The target was an anti-sigma factor antagonist from Tissierellia, possibly a single domain of the full protein. Its binding site was a patch of helices and adjoining loop, with nonpolar side chains lying among polar and charged ones.

Target sequence: MDVIKKDGIFYLSGEFDIFHAGNVESKIMEDYDKKSDLILDFSGVTFMDSTGLGILISMLKELEEDGNTILVKNATKRIKKVFEITELDKVFGIND

Starting design, an 81-residue minibinder: SKEEREFYIKELRILYEIFSRLSRENNLKEFDFTRNQQEKVLKRFEKDKEVEDEDLQEAVIIFAGFLVLLIIKIIKEKKNQ

Backbone model:
């Protein structure tokens, strides 16, 4: 699982699961400037489970303290379904 | 099918109830949001008879994963005592 920041967007690639979730959170939060919404590009994310969701929820709660949110872009249809089933699609801006 | 739907709804309710009990008994407030989302999803699936079996099955997998996360947190809390 790799995280690359480019032009203010964090690009994720690989599997977002229990083995990678802590590392992903650490890499994002080290480089996140806390002045704007966190934009995550999921175009390279091939798998996500509840541990990935749990990390996203944890980060969201932290960002909300500063009035910011997390926007997830370019998730595949399969990944979008995970957000939709849990009714987190609107929370993370999945369809926009 | 109707029989598969009833099976998955029962599984979701059981997983939610275990999650809710364990999180409350261990005073893990950080899981309150996740528990609320699970309750919301369960109520929707119980009302909406048009939900596909694939979505019900996926929800069971997701709820089970949330329970695993909770159990891991409980174990870590015991190590810090």
């Amino acid at each position: 699982m790799d995280v690359i920041k480019k032009d203010g967007i964090f690009y994720l690639s690989g599997e977002f699961d229990i083995f990678h979730a802590g590392n992903v959170e650490s890499k994002i939060m080290e480089d996140y400037d806390k002045k704007s919404d966190l934009i995550l590009d999921f175009s390279g994310v091939t798998f996500m489970d509840s541990t990935g969701l749990g990390i996203l929820i944890s980060m969201l709660k932290e960002l909300e303290e500063d009035g910011n949110t997390i926007l997830v872009k370019n998730a595949t249809k399969r990944i979008k379904k995970v957000f939709e089933i849990t009714e987190l699609d609107k929370v993370f801006g999945i369809n926009d | 099918s109707k029989e598969e739907r009833e099976f998955y709804i029962k599984e979701l309710r059981i997983l939610y109830e275990i999650f809710s009990r364990l999180s409350r008994e261990n005073n893990l407030k950080e899981f309150d949001f996740t528990r609320n989302q699970q309750e919301k999803v369960l109520k929707r699936f119980e009302k909406d008879k048009e939900v596909e079996d694939e979505d019900l099955q996926e929800a069971v997998i997701i709820f089970a994963g949330f329970l695993v996360l909770l159990i891991i947190k409980i174990i870590k809390e015991k190590k810090n005592q």

The binder faced this site with helices 2 and 3, and each mutant was built from the current lead, initially the starting design. All structures were models, and their effects on binding were computed, not measured.

## Mutant 1: A59E

A59E was computed to be strongly negative for binding. A59, in binder helix 3, had only grazed target I85, and the mutant could not be docked reliably. A longer, charged side chain may have been hard to accommodate beside that nonpolar residue.

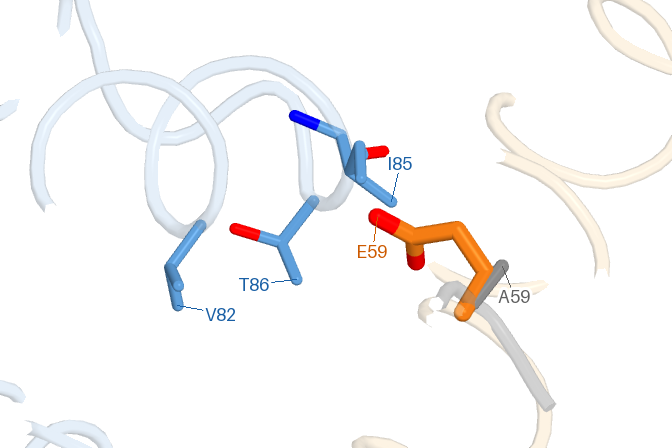
A59E is overlaid on the earlier pose near target V82, I85 and T86, with the old side chain gray, the new one orange and target residues blue. In every panel, a dashed line is a polar contact in that particular model; only those that persist from model to model count as bonds in the text.

## Mutant 2: K40F and A59D

Under K40F and A59D, the predicted interface became much weaker. No dependable pose emerged. K40, in helix 2, had formed a salt bridge with target E87, which phenylalanine cannot do, and position 59 again received an acid. Either substitution could have been responsible.

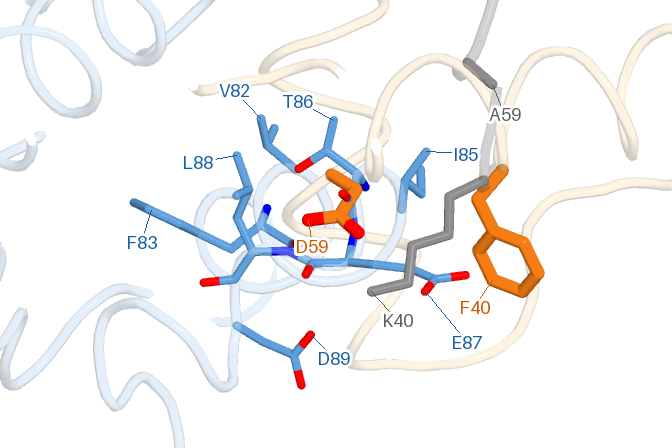
K40F and A59D are overlaid on the earlier pose near target I85, T86 and E87.

## Mutant 3: F33W and I61L

The F33W/I61L mutant was predicted to be a much weaker binder than the current lead. F33, in helix 2, had rested against target I57 and L88, whereas binder I61, in helix 3, had no consistent contact. The mutant's placement was uncertain. Tryptophan may have been too bulky, although I61L could have disturbed the binder's own packing.

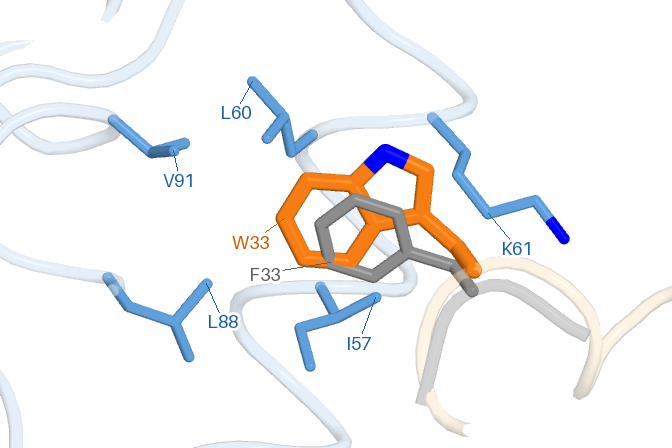
F33W is shown with target I57, L60, K61, L88 and V91.

## Mutant 4: F66M

F66M likely made the binder looser. Methionine retained the contacts of this helix 3 position with target S50 and L53, but binder I62 lost touch with target I85. A flexible chain probably supported the local packing less well than a rigid ring.

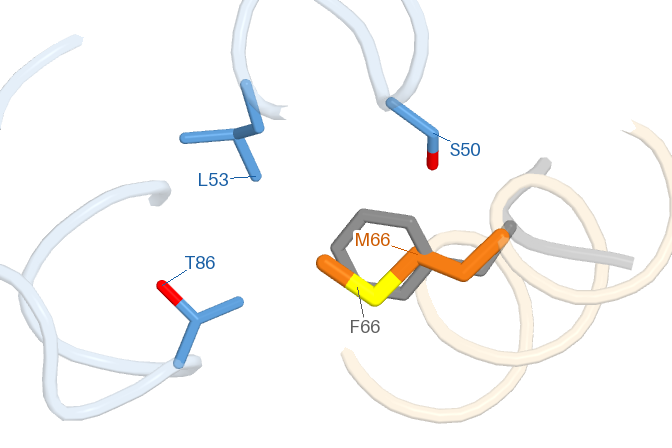
F66M is shown with target S50, L53 and T86.

## Mutant 5: K40E and R44F

Computed against the current lead, K40E with R44F was strongly unfavorable. Both original helix 2 residues had formed salt bridges with target E87, and R44 had also hydrogen-bonded to the backbone of target I85. The mutant had no credible pose, plausibly because it removed both positive charges and put an acid near E87.

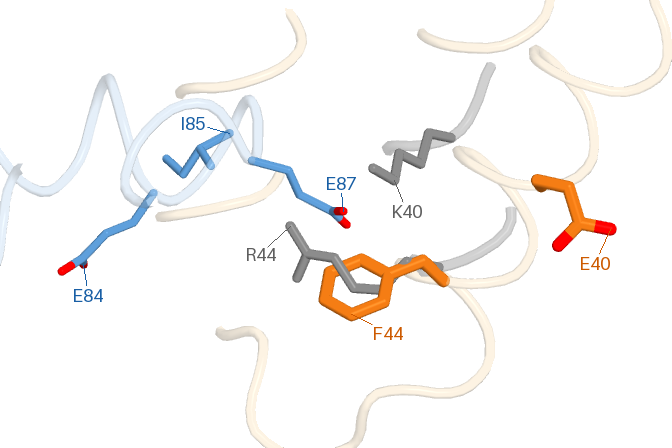
K40E and R44F are overlaid on the earlier pose near target E84, I85 and E87.

## Mutant 6: E50K

Under E50K, the modelled interface became neither stronger nor weaker. This binder loop position made no lasting target contact as either residue, which probably explained its indifference to charge reversal. The starting design remained the current lead.

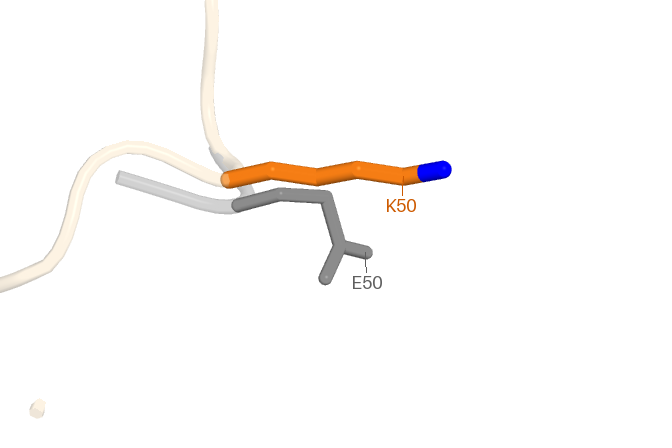
E50K is shown with no target residue close enough to be drawn.

## Mutant 7: V41A

The V41A mutant was predicted to be a much stronger binder. Alanine, in helix 2, still touched target T86, but the surrounding contacts shifted. Binder R44 gained a hydrogen bond to the backbone of target E84, and binder L69 met target S50. Meanwhile, binder Q37 lost its bond to the target T86 backbone, K40 lost its salt bridge, and R44 stopped lying against target E87 while keeping their charge pair.

Trimming the branched valine probably let the helix seat more favorably. V41A became the current lead.

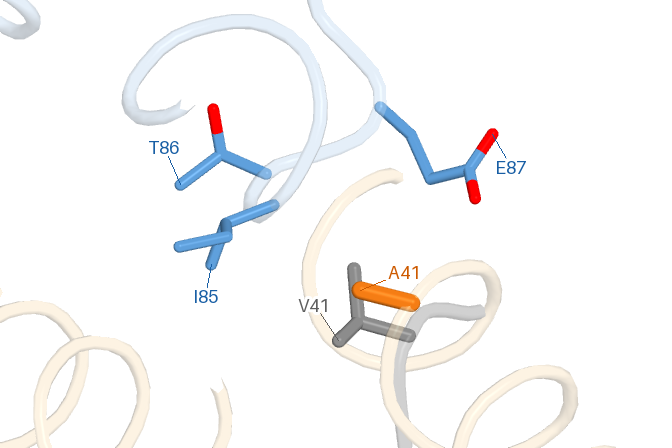
V41A is shown with target I85, T86 and E87.

## Mutant 8: F33Y and R44Y

F33Y with R44Y likely made the binder far looser. In the current lead, F33 lay among target I57, K61, L88 and V91, while R44 paired with target E87 and bonded to the E84 and I85 backbone. The mutant could not be placed with confidence. Tyrosine may have added an awkward hydroxyl at one position and failed to replace arginine's polar interactions at the other.

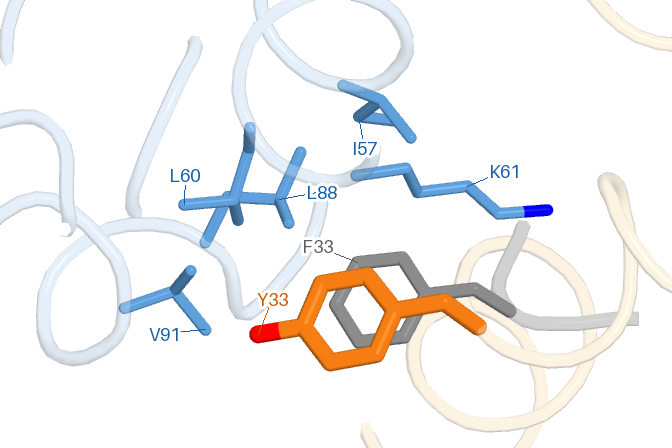
F33Y is shown with target I57, L60, K61, L88 and V91.

## Mutant 9: D55I and L69Y

The computed effect of D55I with L69Y was strongly negative. Both lay in helix 3, where D55 had formed a salt bridge with target K81 and L69 had touched target S50. No reliable complex was obtained. The lost charge pair, the larger ring or both may have contributed.

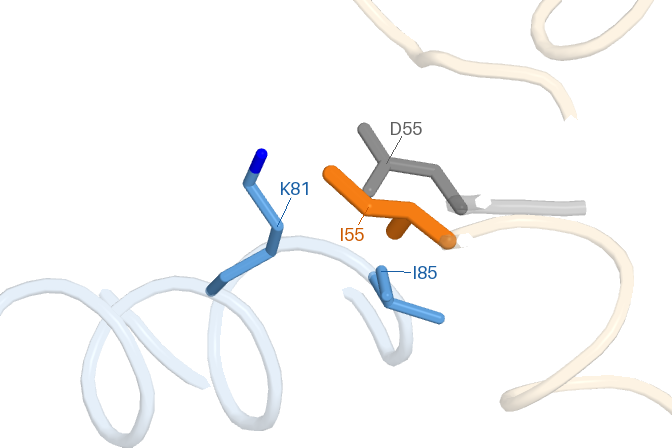
D55I is overlaid on the earlier pose near target K81 and I85.

## Mutant 10: F66R

Under F66R, the predicted interface became far weaker. Phenylalanine had covered target S50 and L53, and with arginine the binder found no settled pose. Burying a charge beside leucine was probably costly, consistent with the milder loss from nonpolar methionine.

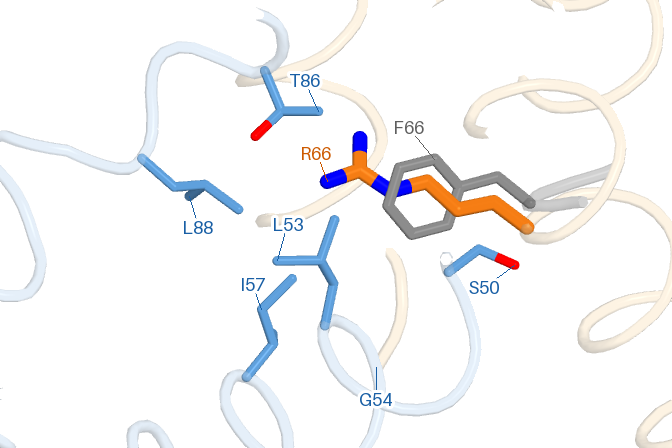
F66R is shown with target S50, L53, G54 and I57.

## Mutant 11: K40Y and L69E

The K40Y/L69E mutant was predicted to bind much more weakly than the current lead. E69 formed hydrogen bonds to target S50 and T51, but Y40 only brushed target E87. Although binder R44 moved against E87, F33 lost target K61, and I62 lost its backbone hydrogen bond to target S50. The new bonds may not have repaid these losses and the cost of stripping water from a carboxylate.

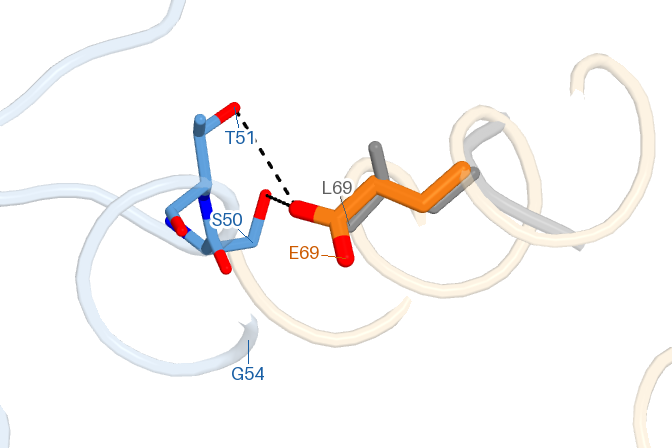
L69E is shown with target S50, T51 and G54.

## Mutant 12: F33Y and E58F

F33Y with E58F likely loosened binding. Y33 kept target I57 and V91 but exchanged K61 and L88 for L60. In helix 3, F58 added target V82 to the existing I85 contact, while binder R44 and I62 gained packing with target E87 and D49, respectively. Leaving L88 may have outweighed these additions, but neither substitution was tested alone.

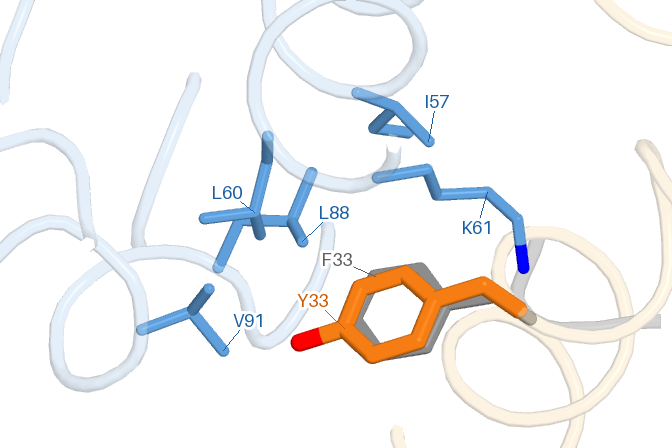
F33Y is shown with target I57, L60, K61, L88 and V91.

## Mutant 13: A41K

Computed against the current lead, A41K was strongly negative for binding. Alanine had sat against target T86, and lysine left no trustworthy pose. The order of alanine, then valine, then lysine suggested that this position had little room, although charge may also have mattered.

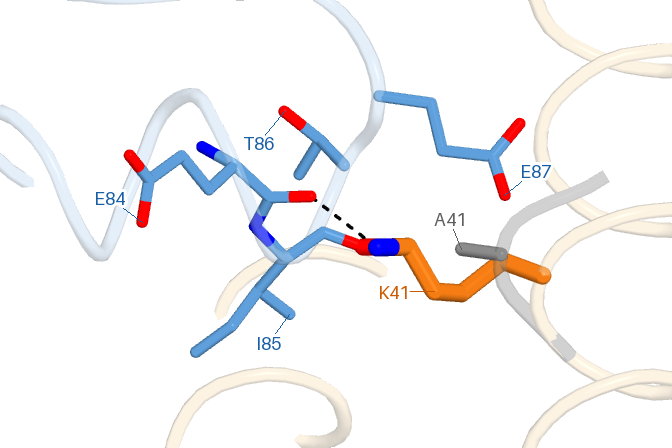
A41K is shown with target E84, I85, T86 and E87.

## Mutant 14: Q37H and K40A

Under Q37H and K40A, the modelled interface became weaker. Q37, in helix 2, had touched target L88 and hydrogen-bonded to the backbone of target E87. Histidine contacted E87, L88 and V91 but lacked that bond. A40 still touched E87, and binder R44 now leaned against it too. The missing bond or the missing positive charge could have explained the decline.

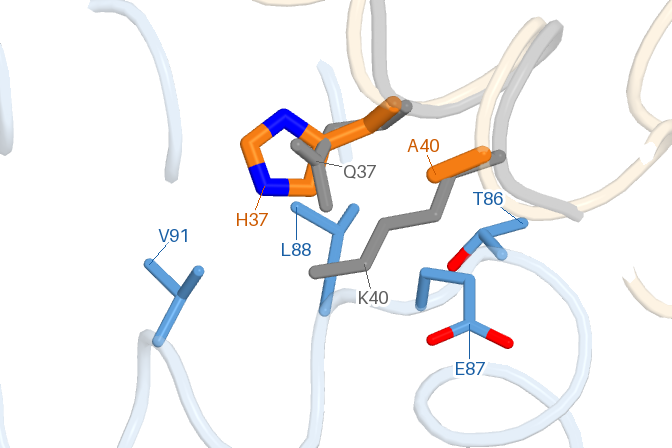
Q37H and K40A are shown with target T86, E87, L88 and V91.

## Mutant 15: I62T

The I62T mutant was predicted to be a far weaker binder. Threonine preserved both the backbone hydrogen bond to target S50 and the contact with target T86, so the contacts did not explain the loss. A smaller, more polar residue may have filled this helix 3 position poorly.

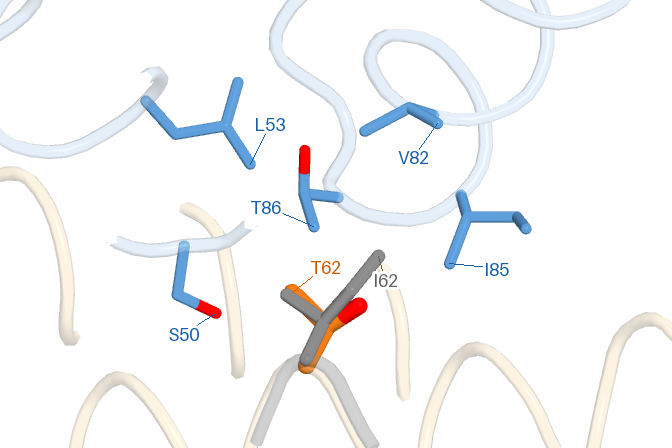
I62T is shown with target S50, L53, V82, I85 and T86.

## Mutant 16: G65P and L69S

G65P with L69S likely made the binder much looser. G65 had just reached target S50, and L69 had rested against it. The mutant's pose was unresolved. Proline may have distorted helix 3, and serine offered less nonpolar surface than leucine.

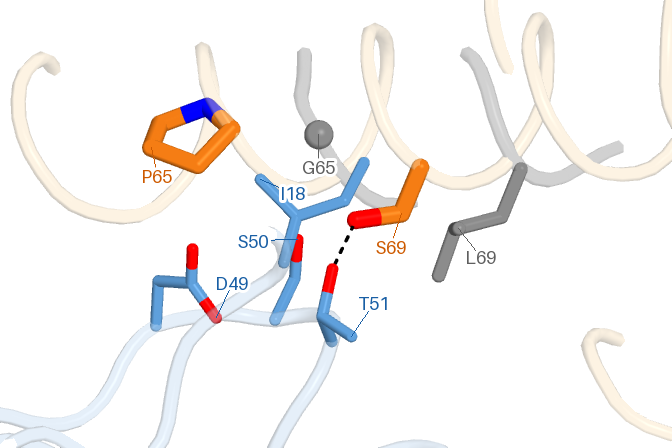
G65P and L69S are shown with target I18, D49, S50 and T51.

## Mutant 17: R44Y and E58Q

R44Y with E58Q was computed to be strongly unfavorable. Q58 maintained contact with target I85, and binder Q37 regained its bond to the target T86 backbone. Y44, however, merely grazed target E87, without arginine's salt bridge or backbone bonds. That loss was the likelier cause, though E58Q was not isolated.

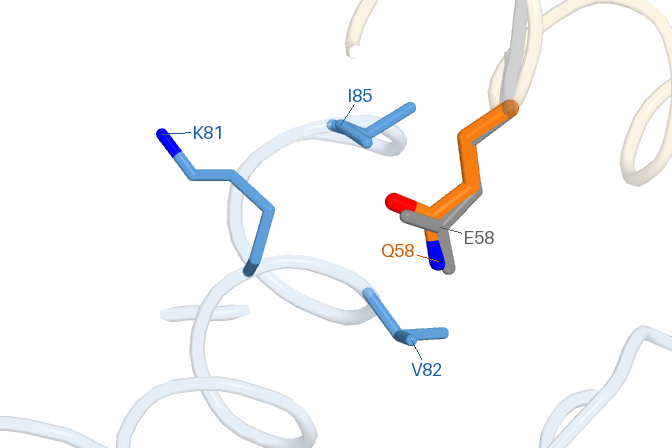
E58Q is shown with target K81, V82 and I85.

## Mutant 18: Q37R and A59S

Under Q37R and A59S, the predicted interface became stronger. R37 kept the hydrogen bond to the target E87 backbone and the L88 contact, while extending to target V91. S59, like alanine, only skimmed target I85. Binder I62 gained contact with I85, and R44 lost its bond to that residue's backbone.

Arginine may have helped by combining reach with hydrogen bonding, and serine was presumably tolerated because it was small and uncharged. Their contributions could not be separated. This mutant became the current lead.

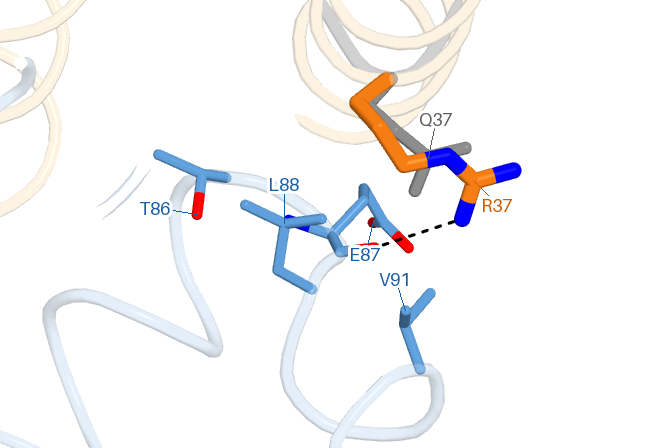
Q37R is shown with target T86, E87, L88 and V91.

## What the predictions favored

The best design carried V41A, Q37R and A59S. Its interface was modelled with confidence, and its predicted binding was far better than that of the starting design.

Final sequence: SKEEREFYIKELRILYEIFSRLSRENNLKEFDFTRNRQEKALKRFEKDKEVEDEDLQESVIIFAGFLVLLIIKIIKEKKNQ

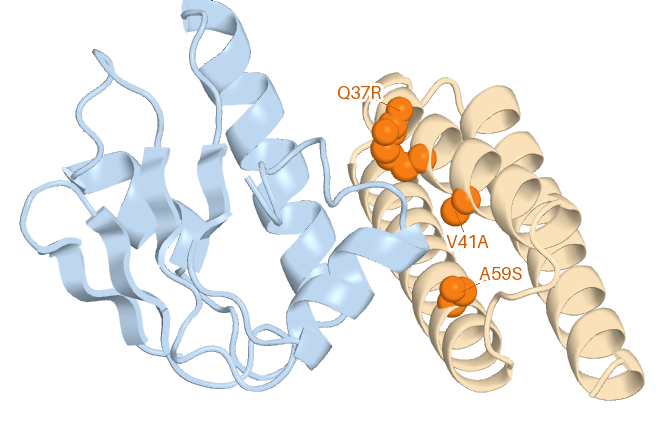
The final complex is shown with the target pale blue, the binder pale orange and side chains that differ from the start as orange spheres.

On binder helix 2, the predictions favored a very small residue at position 41, facing target T86. The best design surrounded it with long, basic side chains: R37 bonded to the target E87 backbone, K40 lay against E87, and R44 paired with E87 while bonding to the E84 backbone. Binder F33 covered target I57, K61, L88 and V91, and F45 met target I85.

On helix 3, the predictions favored nonpolar bulk at position 62, against target I85 and T86, and an aromatic ring at 66, against target S50 and L53. Position 59 tolerated small, uncharged residues. The best design also retained D55 opposite target K81, E58 against I85 and L69 against S50, although these, like F33, K40 and R44, were only ever replaced in double mutants.

The substitutions most clearly disfavored were lysine at 41, glutamate at 59, threonine at 62, and arginine or, less severely, methionine at 66. Double mutants also argued against larger rings at 33, aromatics at 44, replacing K40 and placing proline within helix 3. Overall, the predictions favored a close nonpolar fit bordered by complementary charges and hydrogen bonds to the target backbone.